The target was an N-acetyltransferase domain-containing protein from Bacilli.

Target sequence: MKIRNATEQDAPGIARVHVDSWRAAYKEILPSEFLACISYEKRTTLWENNIADKTNYIVVSETDDGYITGFGTASKRATNTVANSGDLTSIYLLDEYHGQGIGKLLMKKLFFHFKKLDYQKVFVEVLEDNQTRFFYEYYGAQLIEKVQLQFGDTVVNELIYEWSNIDAVLKKL

Starting minibinder sequence: MRRLTREEREALRENVRGILEDFQPEPSDEVLRRYVRRLIREARAQGLDSLEEIHDFAMEVAYEAARDGRPSFFRV

A model of the two together, with the target as the first chain:
């Protein structure tokens, strides 16, 4: 399993991981009609644009034969007004590749990036019912805010976490 | 604090709708109105008061939410 920077050719693989992981992670959290309408083609176009925008840091996990199994992204959100800080914006991994330490490798690449930028804080957002929040908590993320999101008639909670010691995260990774 | 006219709010709402239509399902009119009101409020909390500044902020936040496939663009 290799972790590397994304290239333009990776957009279809990233889109596949994104759609498939969303459907798997959120099937008990978000409305099924919402998940059924997500399009691989539209997501491929989105990821072509995301890769072309060099303000995004995007890494992928791939098998020896080039199959994309996961990805991670970092940027600074327009709503993030905290100086010397950034955002962990995505981390997704196909279900069959969970439990192999790949999420840890993706996380490590993202946090090396934050360290290189000399960030003092990193934020991440996750749905309260998404088990990924325990992964963030294990690496020392602290809950700082809880907000409500609406999907049609369904209301869910989103948690906002903060890391304020990037070196401690890297030491544990 | 500058008040947006009804026409300015409606135009902003339609531009945000255009971003979101690529990421089905499209939100209802009521959800879209609440989302746009929140975007305007967040822009003003950052000191962005002109129509152009508020518009650019709202479009960027909506695009980022849609781009990342994150549910945050429906914050209420």

All structures and binding changes described here were computed, not measured.

## Trial 1: E26V and V76E

Binder loop residue E26 had no steady contact, while V76 paired backbones with target Q148 and packed against Q148 and Q150. For this variant, predicted binding deteriorated. No reliable pose emerged, though a charge at 76 may have suited that packing poorly.

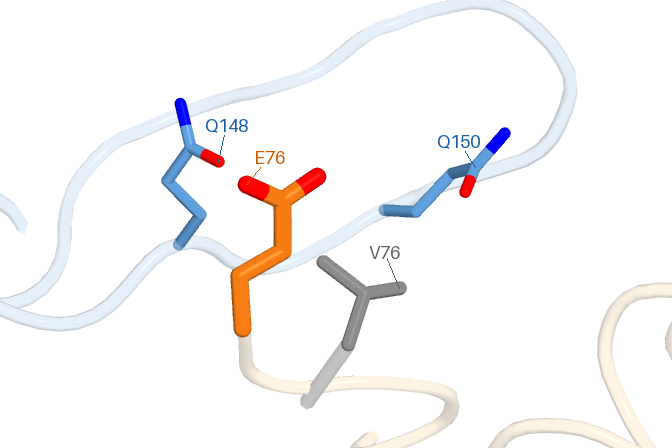
V76E overlaid on the parent's pose near target Q148 and Q150, with the old side chain gray, the new one orange and target residues blue. These views use one predicted model apiece and draw its polar contacts as dashes; the discussion ignores those that don't recur across predictions.

## Trial 2: P25K and F57Y

Binder P25, in a loop, rested against target F34 and C37, and F57, in helix 3, against A78. The variant's modelled engagement faded sharply. Its placement was uncertain, but both mutations brought polar groups to nonpolar contacts, a plausible cost.

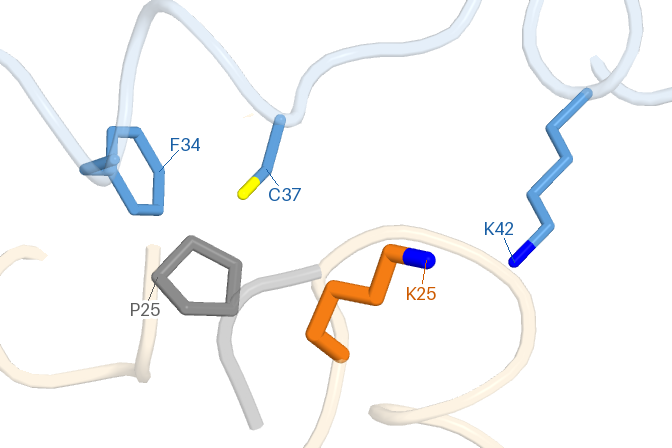
P25K overlaid on the parent's pose near target F34, C37 and K42.

## Trial 3: Q46H and F74L

Binder Q46, in helix 2, touched target T81. Loop residue F74 paired backbones with target Q150 and packed against Q150 and F151. The mutations made predicted binding weaker. No dependable pose resulted, although leucine might have covered F151 less well than an aromatic ring.

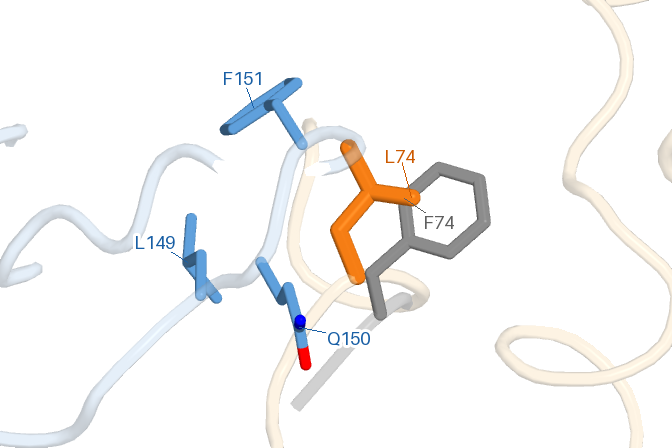
F74L beside target L149, Q150 and F151.

## Trial 4: D68E and R70Q

Binder D68, ending helix 3, formed a salt bridge with target R77 and a backbone hydrogen bond to H18. R70 bridged to target E125 and E158 and hydrogen-bonded to T89's backbone, despite lying against the like-charged R77. The computed comparison favored the parent sequence. The pose was unresolved, but neutral glutamine could not have kept R70's salt bridges.

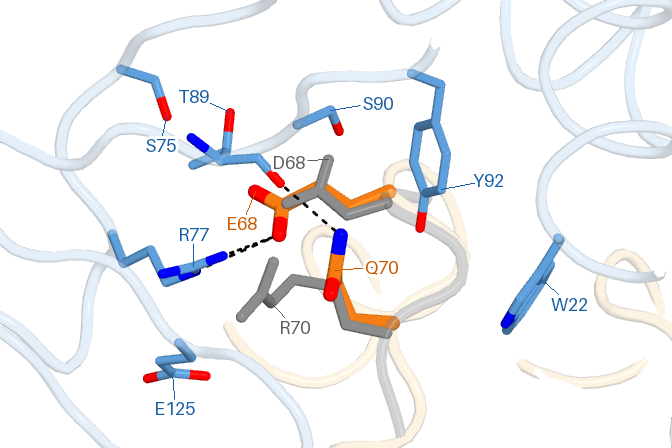
R70Q and D68E near target R77, T89 and E125.

## Trial 5: E26V and P71L

Binder E26 lacked a steady partner, and loop residue P71 packed against target L149 and F151. For this variant, predicted binding improved, and it became the parent sequence.

L71 kept proline's contacts and also reached target W22 and L127, although binder G69 lost its hydrogen bond to W22. Leucine probably filled this hydrophobic patch better. V26 made no steady contact, and its share was not isolated, but its presence here cast suspicion on V76E in trial 1.

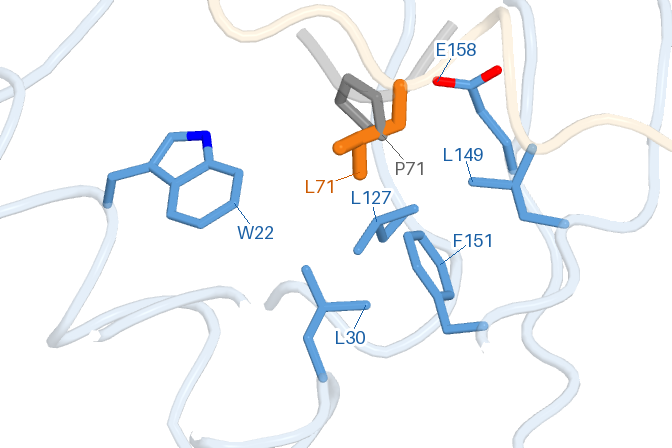
P71L among target W22, L127, L149 and F151.

## Trial 6: E21A and F74T

Binder E21, in helix 1, only grazed target K42. F74 now packed against target F34, Q150 and F151, still pairing backbones with Q150. Modelled engagement fell steeply. No convincing pose was found, but small, polar threonine seemed a poor substitute among aromatic neighbors.

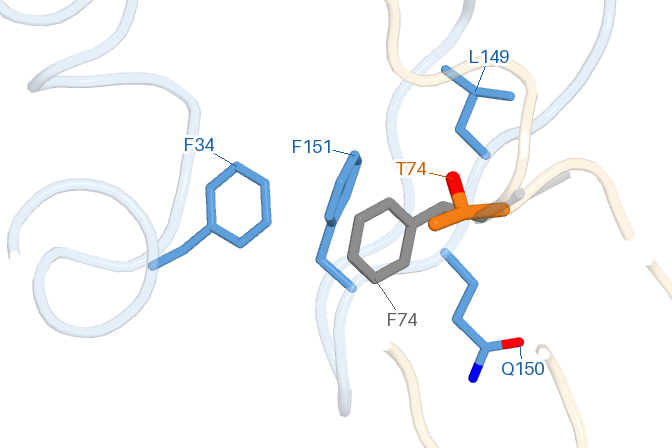
F74T near target F34, Q150 and F151.

## Trial 7: V31T and Y35Q

Binder V31 and Y35, both in helix 2, had no steady contact with the target. The mutations made predicted binding much stronger, and both were carried forward.

Neither new residue engaged the target, though binder R70 gained a hydrogen bond to target T79. The contacts hardly explained so large a gain, which may have arisen indirectly through the binder's fold.

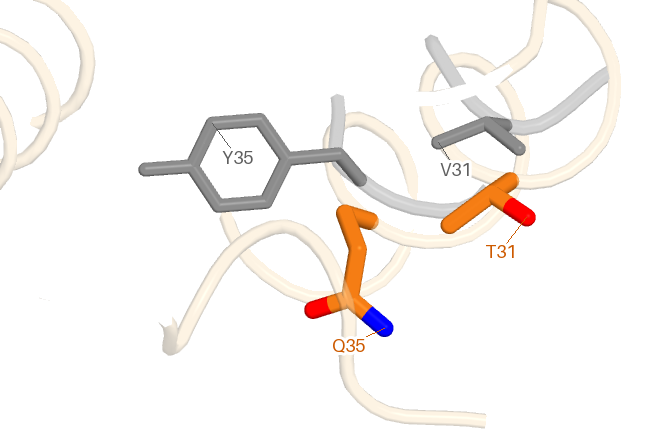
V31T and Y35Q, with no target residue close enough to draw.

## Trial 8: Y63T and G69T

Binder Y63, in helix 3, had no lasting contact, while loop residue G69 brushed target H18, W22 and R43. The parent sequence held a large predicted advantage.

T63 remained unengaged, and T69 packed against target W22, Y26 and Y92, hydrogen-bonding to Y92. However, the pose shifted, separating binder P25 from target C37 and binder F74 from target F34. Making room for a side chain at 69 perhaps displaced the binder.

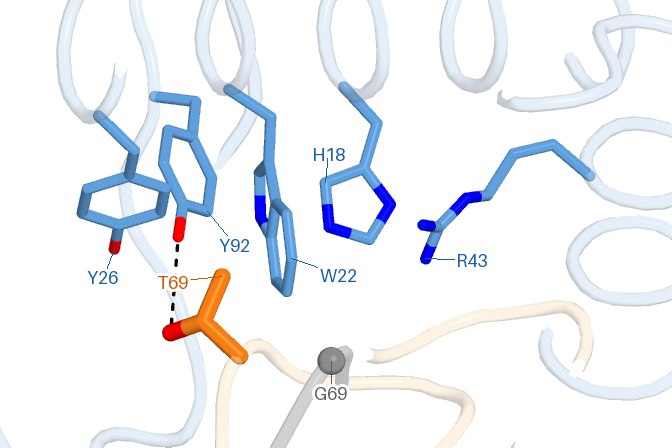
G69T among target H18, W22, Y26, R43 and Y92.

## Trial 9: E64P and F74I

Binder E64, in helix 3, packed against target R77 and A78 and hydrogen-bonded to A78's backbone. F74 contacted target F34 and F151 and paired with Q150. For this variant, predicted binding deteriorated greatly.

The binder moved: P64 lost its contacts, I74 merely skimmed target E125 and V147, and binder S28 took over the Q150 pairing. Proline may have distorted the helix, or branched isoleucine may have unseated the tail.

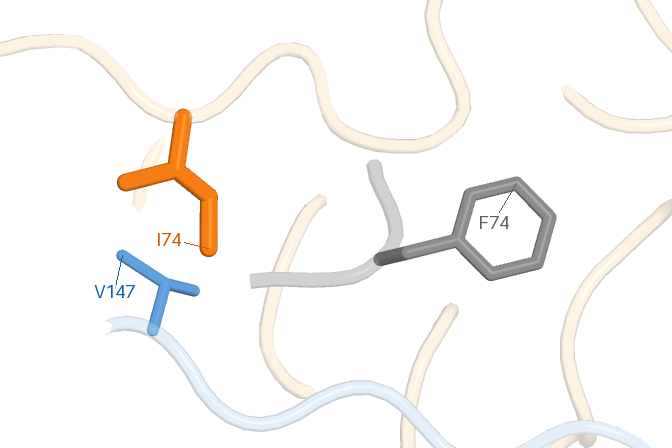
F74I near target V147, with the old binder overlaid on the new pose.

## Trial 10: E60I and R75L

Binder E60, in helix 3, leaned on target A78. In the tail, R75 formed salt bridges with target E125 and E158 and lay against V147 and L149. Computed engagement dropped heavily. The pose was indeterminate, but leucine could offer only packing where arginine had also supplied a complementary charge.

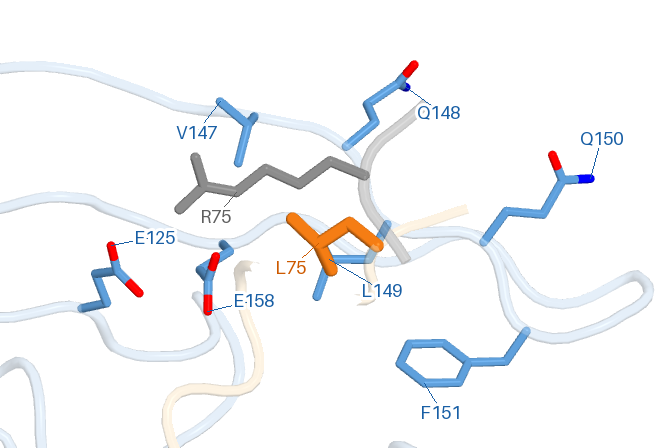
R75L overlaid on the parent's pose near target E125, V147, L149 and E158.

## Trial 11: R70Q and V76S

Binder R70 lay against target R77, hydrogen-bonded to T79 and formed a salt bridge with E125. V76 paired with target Q148 and packed against Q148 and Q150. The mutations made predicted binding weaker.

Q70 hydrogen-bonded to R77 but gave up T79 and E125, while S76 held Q148 but lost Q150. These losses apparently outweighed any relief of repulsion between the arginines.

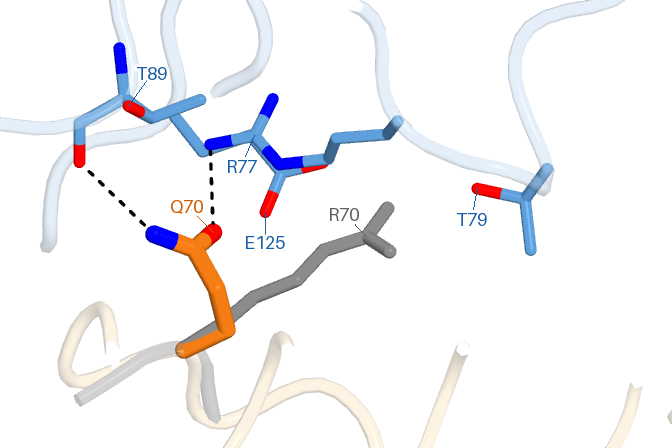
R70Q near target R77, T79, T89 and E125.

## Trial 12: A66E and R70W

Binder A66, in helix 3, hydrogen-bonded through its backbone to target R43, and R70 contacted target R77, T79 and E125. The modelled comparison strongly favored the parent sequence.

E66 traded that hydrogen bond for a salt bridge to R43 and packing on target L46. W70 lay against target W22 and I38, abandoning arginine's partners. The new contacts seemingly could not compensate, again suggesting that position 70 needed its charge.

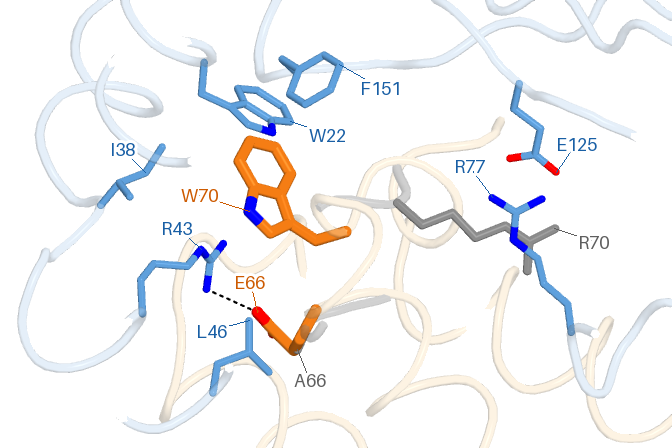
R70W and A66E near target W22, I38, R43, L46 and E125.

## Trial 13: D22S and V61A

Binder D22, in helix 1, lightly touched target K42, and V61, in helix 3, packed against T79. For this variant, predicted binding worsened substantially.

S22 still grazed K42, while A61 scarcely reached T79. Thinner packing, the loss of a negative charge near lysine, or both could have been responsible.

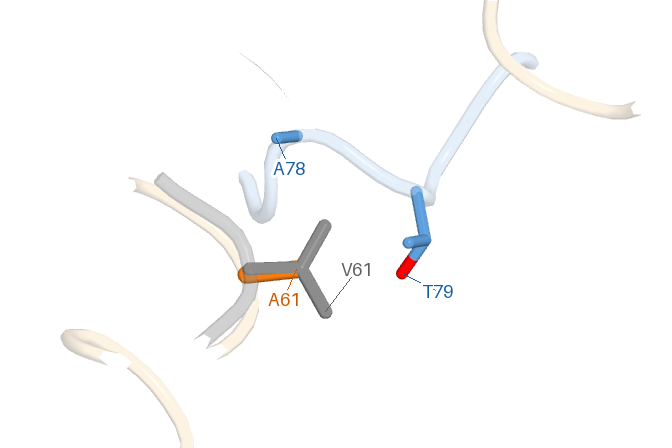
V61A beside target A78 and T79.

## Trial 14: F23Y and E60K

Binder F23, in helix 1, packed against target L46 and made a backbone hydrogen bond to R43, while E60 rested on A78. The variant's predicted engagement intensified, making it the parent sequence.

Y23 kept those interactions and added packing on target K42 and R43, and binder D22 also settled against K42. K60 still touched A78. Tyrosine's polar-tipped ring plausibly suited this mixed surface, though the mutations were not tested separately.

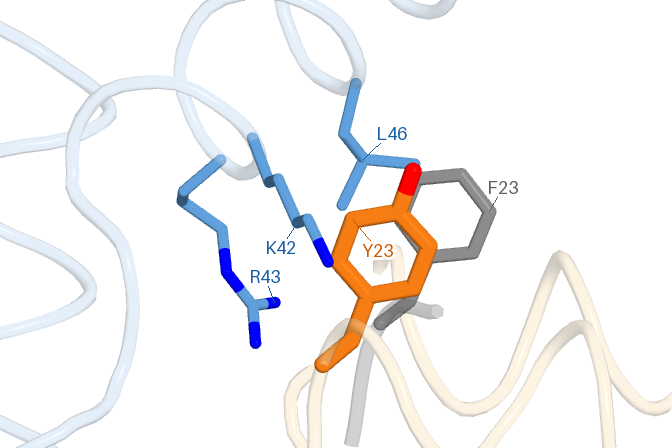
F23Y against target K42, R43 and L46.

## Trial 15: Q24V and D68L

Binder loop residue Q24 packed against target W22. D68 formed a salt bridge with target R77, touched T89 and hydrogen-bonded through its backbone to Y92. The mutations made predicted binding far weaker.

V24 hardly reached W22, L68 retained only T89, and binder L71 also lost W22. Removing the charge that balanced R77 and loosening the packing on W22 were both plausible causes.

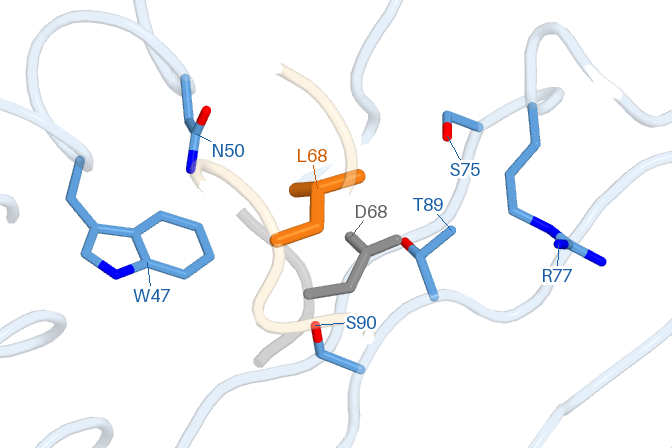
D68L near target S75, R77, T89 and S90.

## What the target wants

The best design came from trial 14 and carried F23Y, E26V, V31T, Y35Q, E60K and P71L. It had a confidently modelled interface and was predicted to bind far better than the start.

Final sequence: MRRLTREEREALRENVRGILEDYQPVPSDETLRRQVRRLIREARAQGLDSLEEIHDFAMKVAYEAARDGRLSFFRV

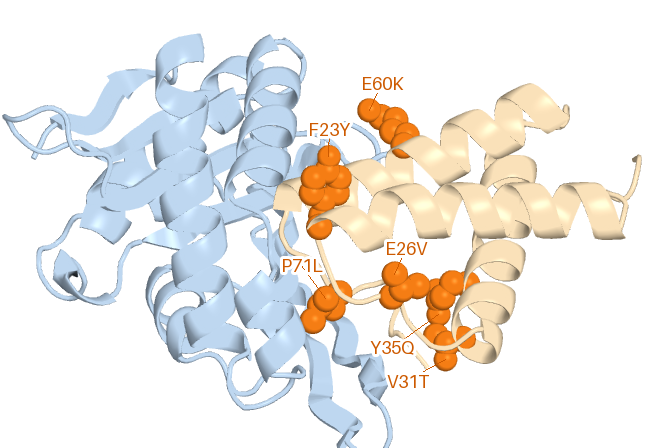
The final complex, with the target pale blue, the binder pale orange and the changed side chains as orange spheres.

Because mutations came in pairs, each preference remains an inference. The predictions favored complementary charges: binder D68 facing target R77, D22 facing K42, R70 facing E125, and R75 facing E125 and E158. They also favored hydrophobic coverage, with binder L71 against target W22, Y26 and F151, F74 on F151, and P25 on L30 and F34, plus tyrosine at 23 against target K42, R43 and L46.

Binder F74 and V76 paired backbones with target Q150 and Q148, while F57, V61 and E64 in helix 3 held target R77 to T79. Away from the interface, the polar pair T31 and Q35 was preferred.

The predictions argued against neutralizing the salt bridges, replacing F74, shrinking V61, putting proline in helix 3 or enlarging G69. New contacts tended not to pay when they displaced established ones.